# Designing a nanobody against a nucleotidyltransferase

The target, a nucleotidyltransferase or possibly one domain of it: MNWVVTGSLGFALQGVPVEPHDIDIQTDKEGAYEIERLFSEFVIKKVTFSSTEKIRSHFGALMIDGIKVEIMGDIQKKVNDEWEPPVDINRYKRFVQIEGMKIPVLDLEL

The starting nanobody, numbered sequentially along its chain: QVQLQESGGGLVQAGGSLRLSCAASGGTSYIFYMAWFRQAPGKAREFAAGIASFFGATDYEDSVKGRFTISRDNAKNTMYLQMNSLKPEDTAVYYCAAALDGFDSIEDLMKKVDYWGKGTQVTVSS

Predicted starting complex, target first:
């Protein structure tokens, strides 16, 4: 399963001075449905293809110990009225060492 | 099961500011998108501004862009609309709306709204 932490937690893990409240996970389509299956007892929104006018993904959400976890598979952005292909998270994945754990994060600078 | 309660409406002079609030309560449903719609006298209800749960992605109607700022406080489960440089044309009932799922476009959003607030009156005098 190919995944990274992104959003405010991903920024904080990379040293940006923000206060994270939620966990944001970016993955591919298959990873989104696998996370839903593995954590099915915590699901508050089943993974489904969801969009706004400018952003779409296979989107779901979990609640674990009062912490919201958002899952986004194959995030696409609309640019110049066309949907771009999903970001290749393997190309932009970076690891941060925290409390003996190696946590994948989406690189701030690539 | 979700209940939406608006507040912050009122009477203000042109050029002034107001801040609307919409508190969401009840239910265990995840709210994907929240929005403000407005209905001026004799006109249809129309989209003004909206905000998605993830990324905090925002959308604005052209006539309010740059003057209105939508935000969301997840800890309080509350959406805000900061309205600056108000004009008499902004006079309307403002409705809070919540959608549990995504939508294809802003034009289709009204059909995707699952919960509506009762509305709050904003009156801008010249």
């Amino acid at each position: 399963m190919n995944w990274v932490v992104t959003g405010s937690l991903g920024f904080a893990l990379q040293g940006v001075p923000v206060e994270p409240h939620d966990i944001d996970i970016q993955t591919d389509k298959e990873g989104a449905y696998e996370i839903e299956r593995l954590f099915s007892e915590f699901v508050i929104k089943k993974v489904t293809f969801s969009s706004t006018e400018k952003i779409r993904s296979h989107f779901g959400a979990l609640m674990i110990d009062g912490i919201k976890v958002e899952i986004m598979g194959d995030i696409q952005k609309k640019v110049n009225d066309e949907w771009e292909p999903p970001v290749d998270i393997n190309r932009y994945k970076r690891f941060v060492q925290i409390e003996g754990m190696k946590i994948p994060v989406l690189d701030l600078e690539l | 099961q979700v209940q939406l309660q608006e507040s912050g409406g009122g009477l203000v002079q042109a050029g002034g500011s107001l801040r609307l609030s919409c508190a969401a309560s009840g239910g265990t449903s995840y709210i994907f998108y929240m929005a403000w719609f407005r209905q001026a006298p004799g006109k249809a209800r129309e989209f003004a501004a909206g905000i998605a749960s993830f990324f905090g992605a925002t959308d604005y109607e052209d006539s309010v862009k740059g003057r209105f700022t939508i935000s969301r406080d997840n800890a309080k489960n509350t959406m805000y609309l900061q309205m600056n440089s108000l004009k008499p044309e902004d006079t309307a009932v403002y409705y809070c709306a919540a959608a549990l799922d995504g939508f294809d476009s802003i034009e289709d959003l009204m059909k995707k709204v699952d919960y509506w607030g009762k509305g709050t009156q904003v009156t801008v005098s010249s």

Every structure and outcome here is a computed prediction, and no binding has been measured in the lab.

## CDR3 and the target's S51 to E53

Q: What does F to T at position 103 do? This CDR3 residue rests against target T52, and its backbone hydrogen-bonds with target S51.

A: The variant ranks far lower than the starting design and cannot be placed on the target with confidence. Threonine keeps the backbone atoms, so the ring probably helps hold them in position.

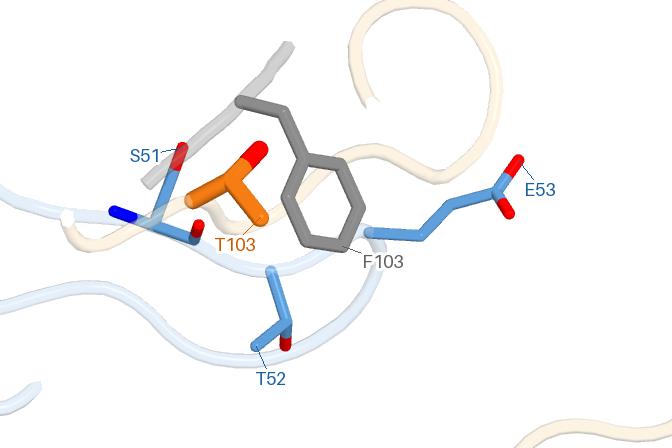
F to T at position 103 near target S51, T52 and E53, with the old side chain gray, the new one orange and the target blue. In every panel, a dashed line is a polar contact in that particular model; the text goes by what most predictions agree on, which may be fewer bonds.

Q: Next door, the binder's D104 only grazes target S51. How does D to L at position 104 fare?

A: It ranks lower. Leucine finds no lasting contact, and binder S53 loses its hydrogen bond to target E70. Aspartate may help shape the loop, though the contacts leave that open.

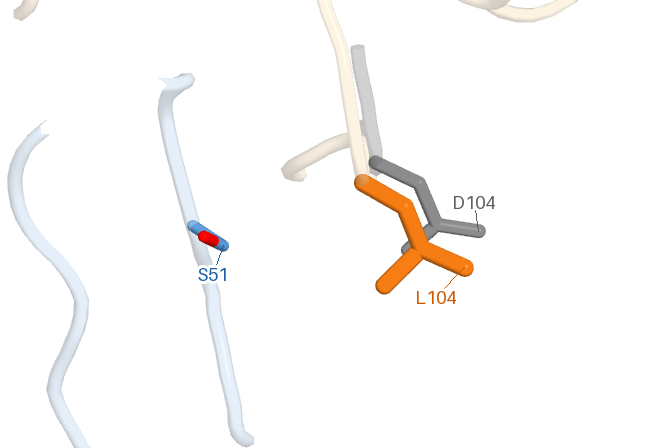
D to L at position 104, beside target S51.

Q: What about S to T at position 105, a CDR3 residue with no stable hold on the target?

A: The ranking holds level, so serine stays. Threonine brushes target E53, and binder E107 no longer sits near that like charge, but neither shift appears to matter much.

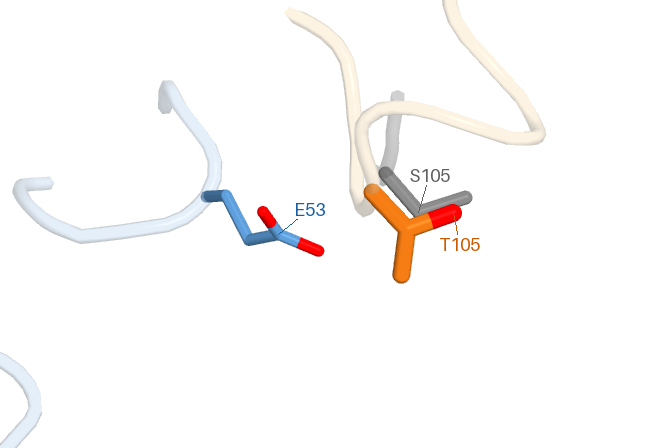
S to T at position 105, beside target E53.

Q: What happens when F to T at position 103 joins D to L at position 104, replacing both residues that meet target S51?

A: The pair ranks lower, with no reliable binding pose. The drop is smaller than with threonine alone, which the contacts cannot explain.

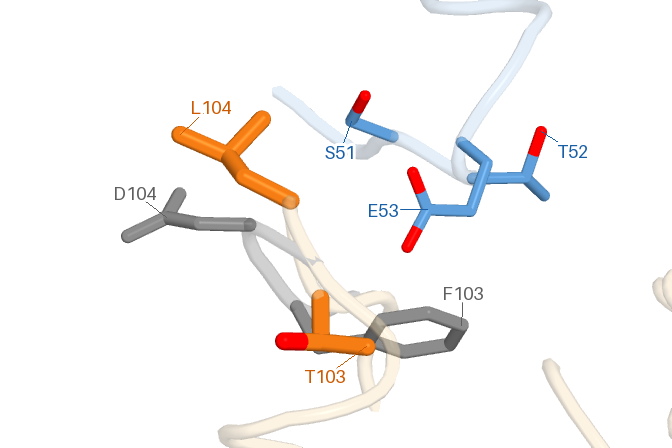
F to T at position 103 and D to L at position 104, with target S51, T52 and E53.

## The three loops along the target's sheet

Q: In CDR2, the binder's F54 lies against target I55, F59 and M72. What comes of F to I at position 54?

A: This ranks higher and becomes the working design. Isoleucine keeps target I55 and F59 but leaves M72. Binder T58 gains a backbone hydrogen bond to target K54, while binder S53 loses its bond to target E70. An aliphatic side chain may fit this hydrophobic patch more easily than a flat ring.

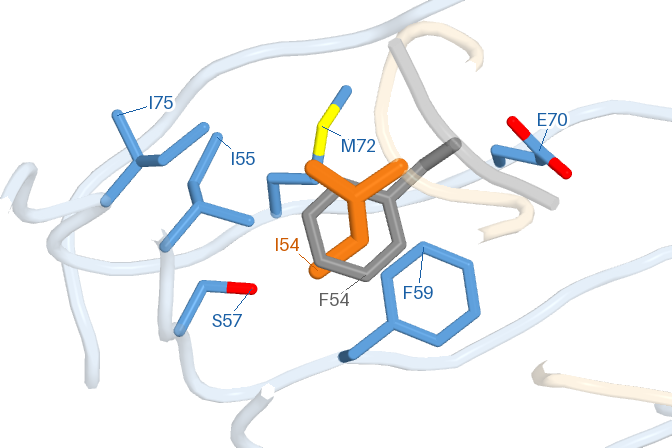
F to I at position 54, among target I55, F59, M72 and I75.

Q: The binder's F103 still pairs with the backbone of target S51 and leans on T52. How does F to T at position 103 do in this new background?

A: Again it ranks far lower, without a trustworthy pose. The CDR2 substitution does not seem to make the ring dispensable.

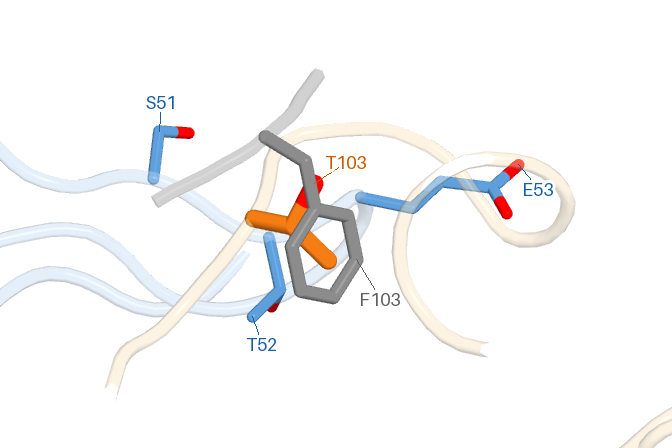
F to T at position 103, next to target S51, T52 and E53.

Q: CDR1's Y30 spans target I44, K45, F59, A61 and K68 and hydrogen-bonds to E70. What if Y to I at position 30 comes with F to M at position 103, the residue on target S51 and T52?

A: The design ranks far lower, and its placement is uncertain. Both aromatic rings go at once, so the loss cannot be assigned to either.

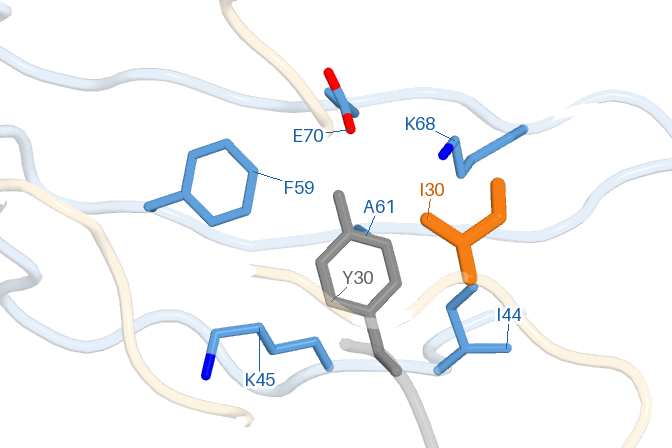
Y to I at position 30, near target I44, K45, F59 and E70.

Q: The binder's L100, in CDR3, makes a backbone hydrogen bond to target K45. Does L to W at position 100 change anything?

A: It ranks about the same and is not kept. The bond survives, as one would expect of a backbone contact, and the larger ring adds no packing. Elsewhere, binder D59 settles against target E53, and binder T58 loses its bond to target K54.

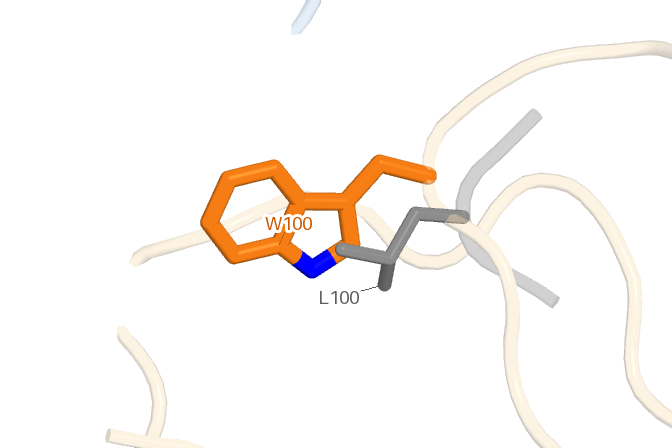
L to W at position 100, with no target residue close enough to draw.

Q: How about Y to R at position 33, where the CDR1 tyrosine rests on target T52?

A: Arginine ranks far lower, leaving no dependable pose. A flexible, charged chain is probably a poor stand-in for a ring that may also brace the binder's loops.

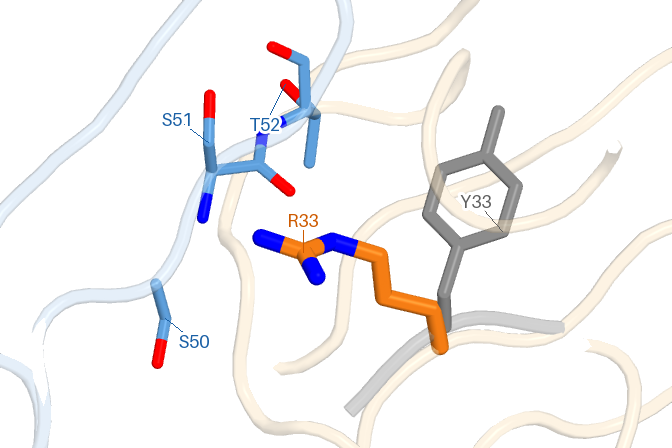
Y to R at position 33, by target S50, S51 and T52.

Q: CDR2's D59 lightly touches target E53 and K54. What does reversing its charge, D to K at position 59, bring?

A: It ranks far lower, even though the lysine forms a salt bridge with target E53. Binder T58 loses its bond to target K54, but that also happened in the position 100 round at no evident cost. A positive charge so near target K54 may be the larger problem.

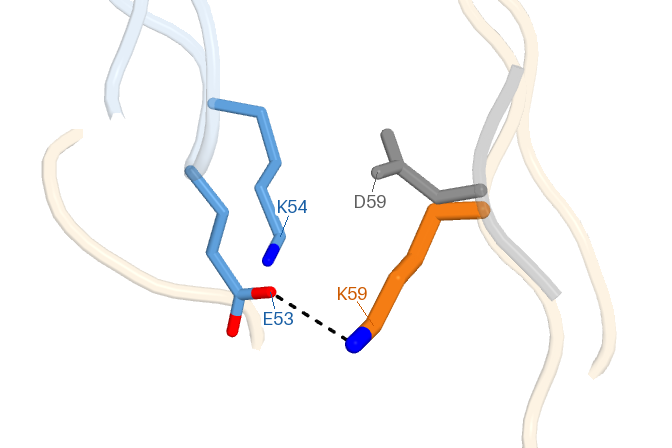
D to K at position 59, with target E53 and K54.

Q: What about Y to W at position 30 on its own, replacing the tyrosine that covers target I44, K45, F59, A61 and K68 and bonds to E70?

A: Tryptophan ranks lower. It covers the same residues but only presses against target E70, which takes a hydrogen bond from binder S53 instead. The site seems to prefer a ring tipped with a hydroxyl.

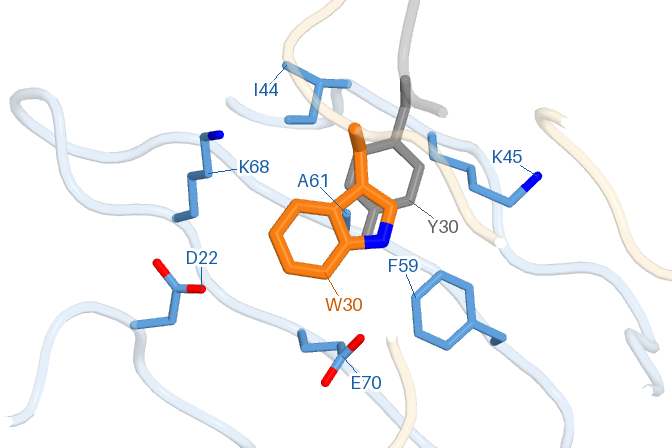
Y to W at position 30, against target I44, K45, F59, A61, K68 and E70.

## The CDR2 tip and the target's E53 to I55

Q: The binder's F55 sits against target T6, I55, M72 and I75, while its S105 skims target E53. How do F to Y at position 55 and S to F at position 105 fare together?

A: They rank far lower, and the prediction settles on no clear pose. A hydroxyl could be unwelcome in the hydrophobic patch, or a ring could crowd CDR3; this round cannot separate the two.

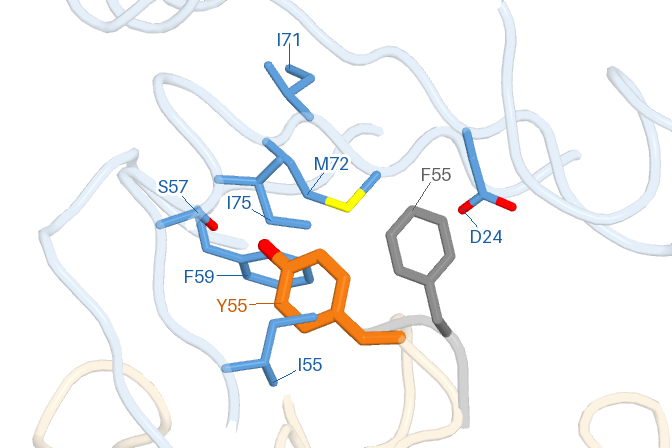
F to Y at position 55, near target D24, I55, M72 and I75.

Q: What if that same phenylalanine changes by F to L at position 55, along with A to D at position 57, where alanine just reaches target I55?

A: This pair ranks higher and is carried forward as the working design. Leucine keeps target M72 and I75, while aspartate lies against target I55 and forms a salt bridge with K54. Binder S53 now meets target F59, and binder I54 reaches target R56. Charge pairing and an easier fit are both plausible reasons, and neither substitution is tested alone.

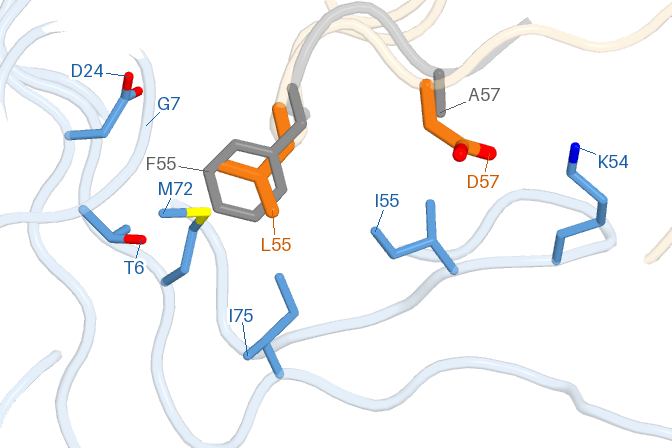
F to L at position 55 and A to D at position 57, with target K54, I55, M72 and I75.

Q: The binder's T58 hydrogen-bonds to target K54 through the backbone. What follows from T to W at position 58?

A: The variant ranks far lower and has no convincing pose. Although the contact is a backbone one, so large a side chain may disturb the way CDR2 sits.

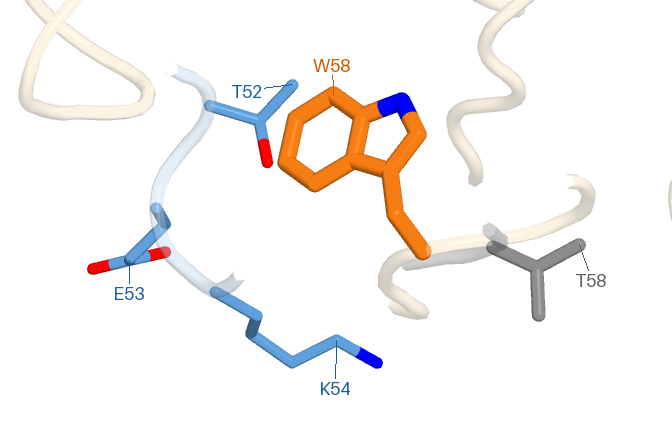
T to W at position 58, near target T52, E53 and K54.

Q: And S to G at position 53, where the binder's serine rests against target F59?

A: Glycine ranks far lower, with the binder's position left in doubt. Removing the side chain may make CDR2 too flexible to present its hydrophobic tip.

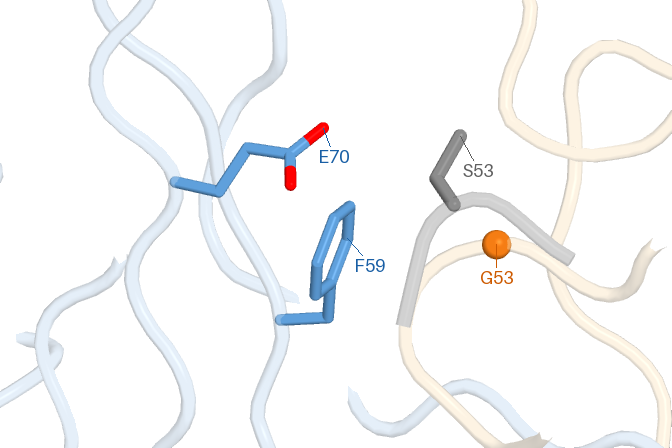
S to G at position 53, beside target F59 and E70.

Q: The binder's I54 now contacts target I55, R56, F59 and I75. What does I to M at position 54 do?

A: Methionine ranks higher, giving a new working design. It keeps those contacts and regains target M72, though binder S53 leaves target F59. A long, flexible chain probably follows this surface better than branched isoleucine or rigid phenylalanine.

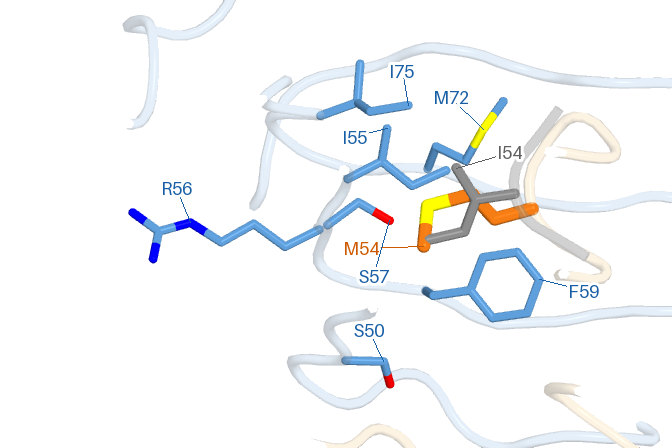
I to M at position 54, among target I55, R56, F59, M72 and I75.

Q: Back in CDR3, the binder's S105 is at the fringe of target E53. How does S to R at position 105 turn out?

A: It ranks far lower. The binder adopts a different pose, and arginine makes no lasting target contact. Since threonine is tolerated here, bulk or charge may be responsible.

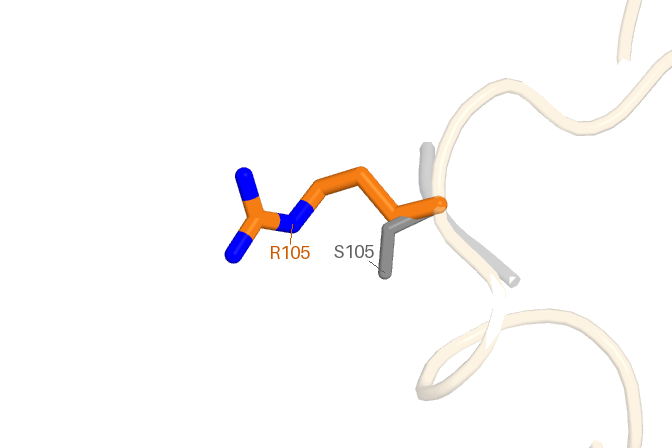
S to R at position 105, with the old binder laid onto the new pose and no target residue close enough to draw.

## The whole interface

The best design carries F to M at position 54, F to L at position 55 and A to D at position 57. It ranks far higher than the start, with a confidently predicted interface.

Its sequence: QVQLQESGGGLVQAGGSLRLSCAASGGTSYIFYMAWFRQAPGKAREFAAGIASMLGDTDYEDSVKGRFTISRDNAKNTMYLQMNSLKPEDTAVYYCAAALDGFDSIEDLMKKVDYWGKGTQVTVSS

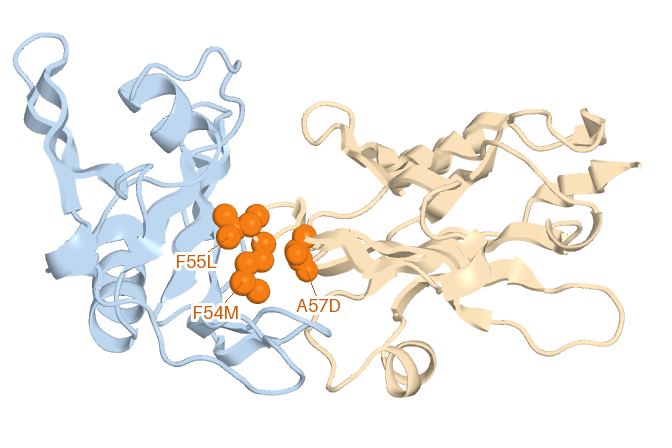
The final complex, with the target pale blue, the binder pale orange and the side chains that differ from the start as orange spheres.

In CDR2, the predictions favor aliphatic side chains on the target's hydrophobic patch of I55, F59, M72 and I75: methionine at binder position 54 and leucine at 55. Beside them they favor negative charge, with binder D57 and D59 both pairing with target K54. The evidence for L55 and D57 applies only to the two together.

In CDR1 and CDR3, they favor keeping the aromatics. Binder Y30 covers the target's sheet and bonds to E70, while binder Y33 and F103 meet target T52, and F103 also pairs with the backbone of target S51. Binder F32 on target S50 to T52 and the salt bridge from binder D101 to target K45 also belong to the interface, though no round tests them.

The predictions argue against glycine at binder position 53, tryptophan at 30 or 58, arginine at 33, threonine at 103 and leucine at 104. They also discourage reaching for target E53 with a positive charge, whether lysine at binder position 59 or arginine at 105.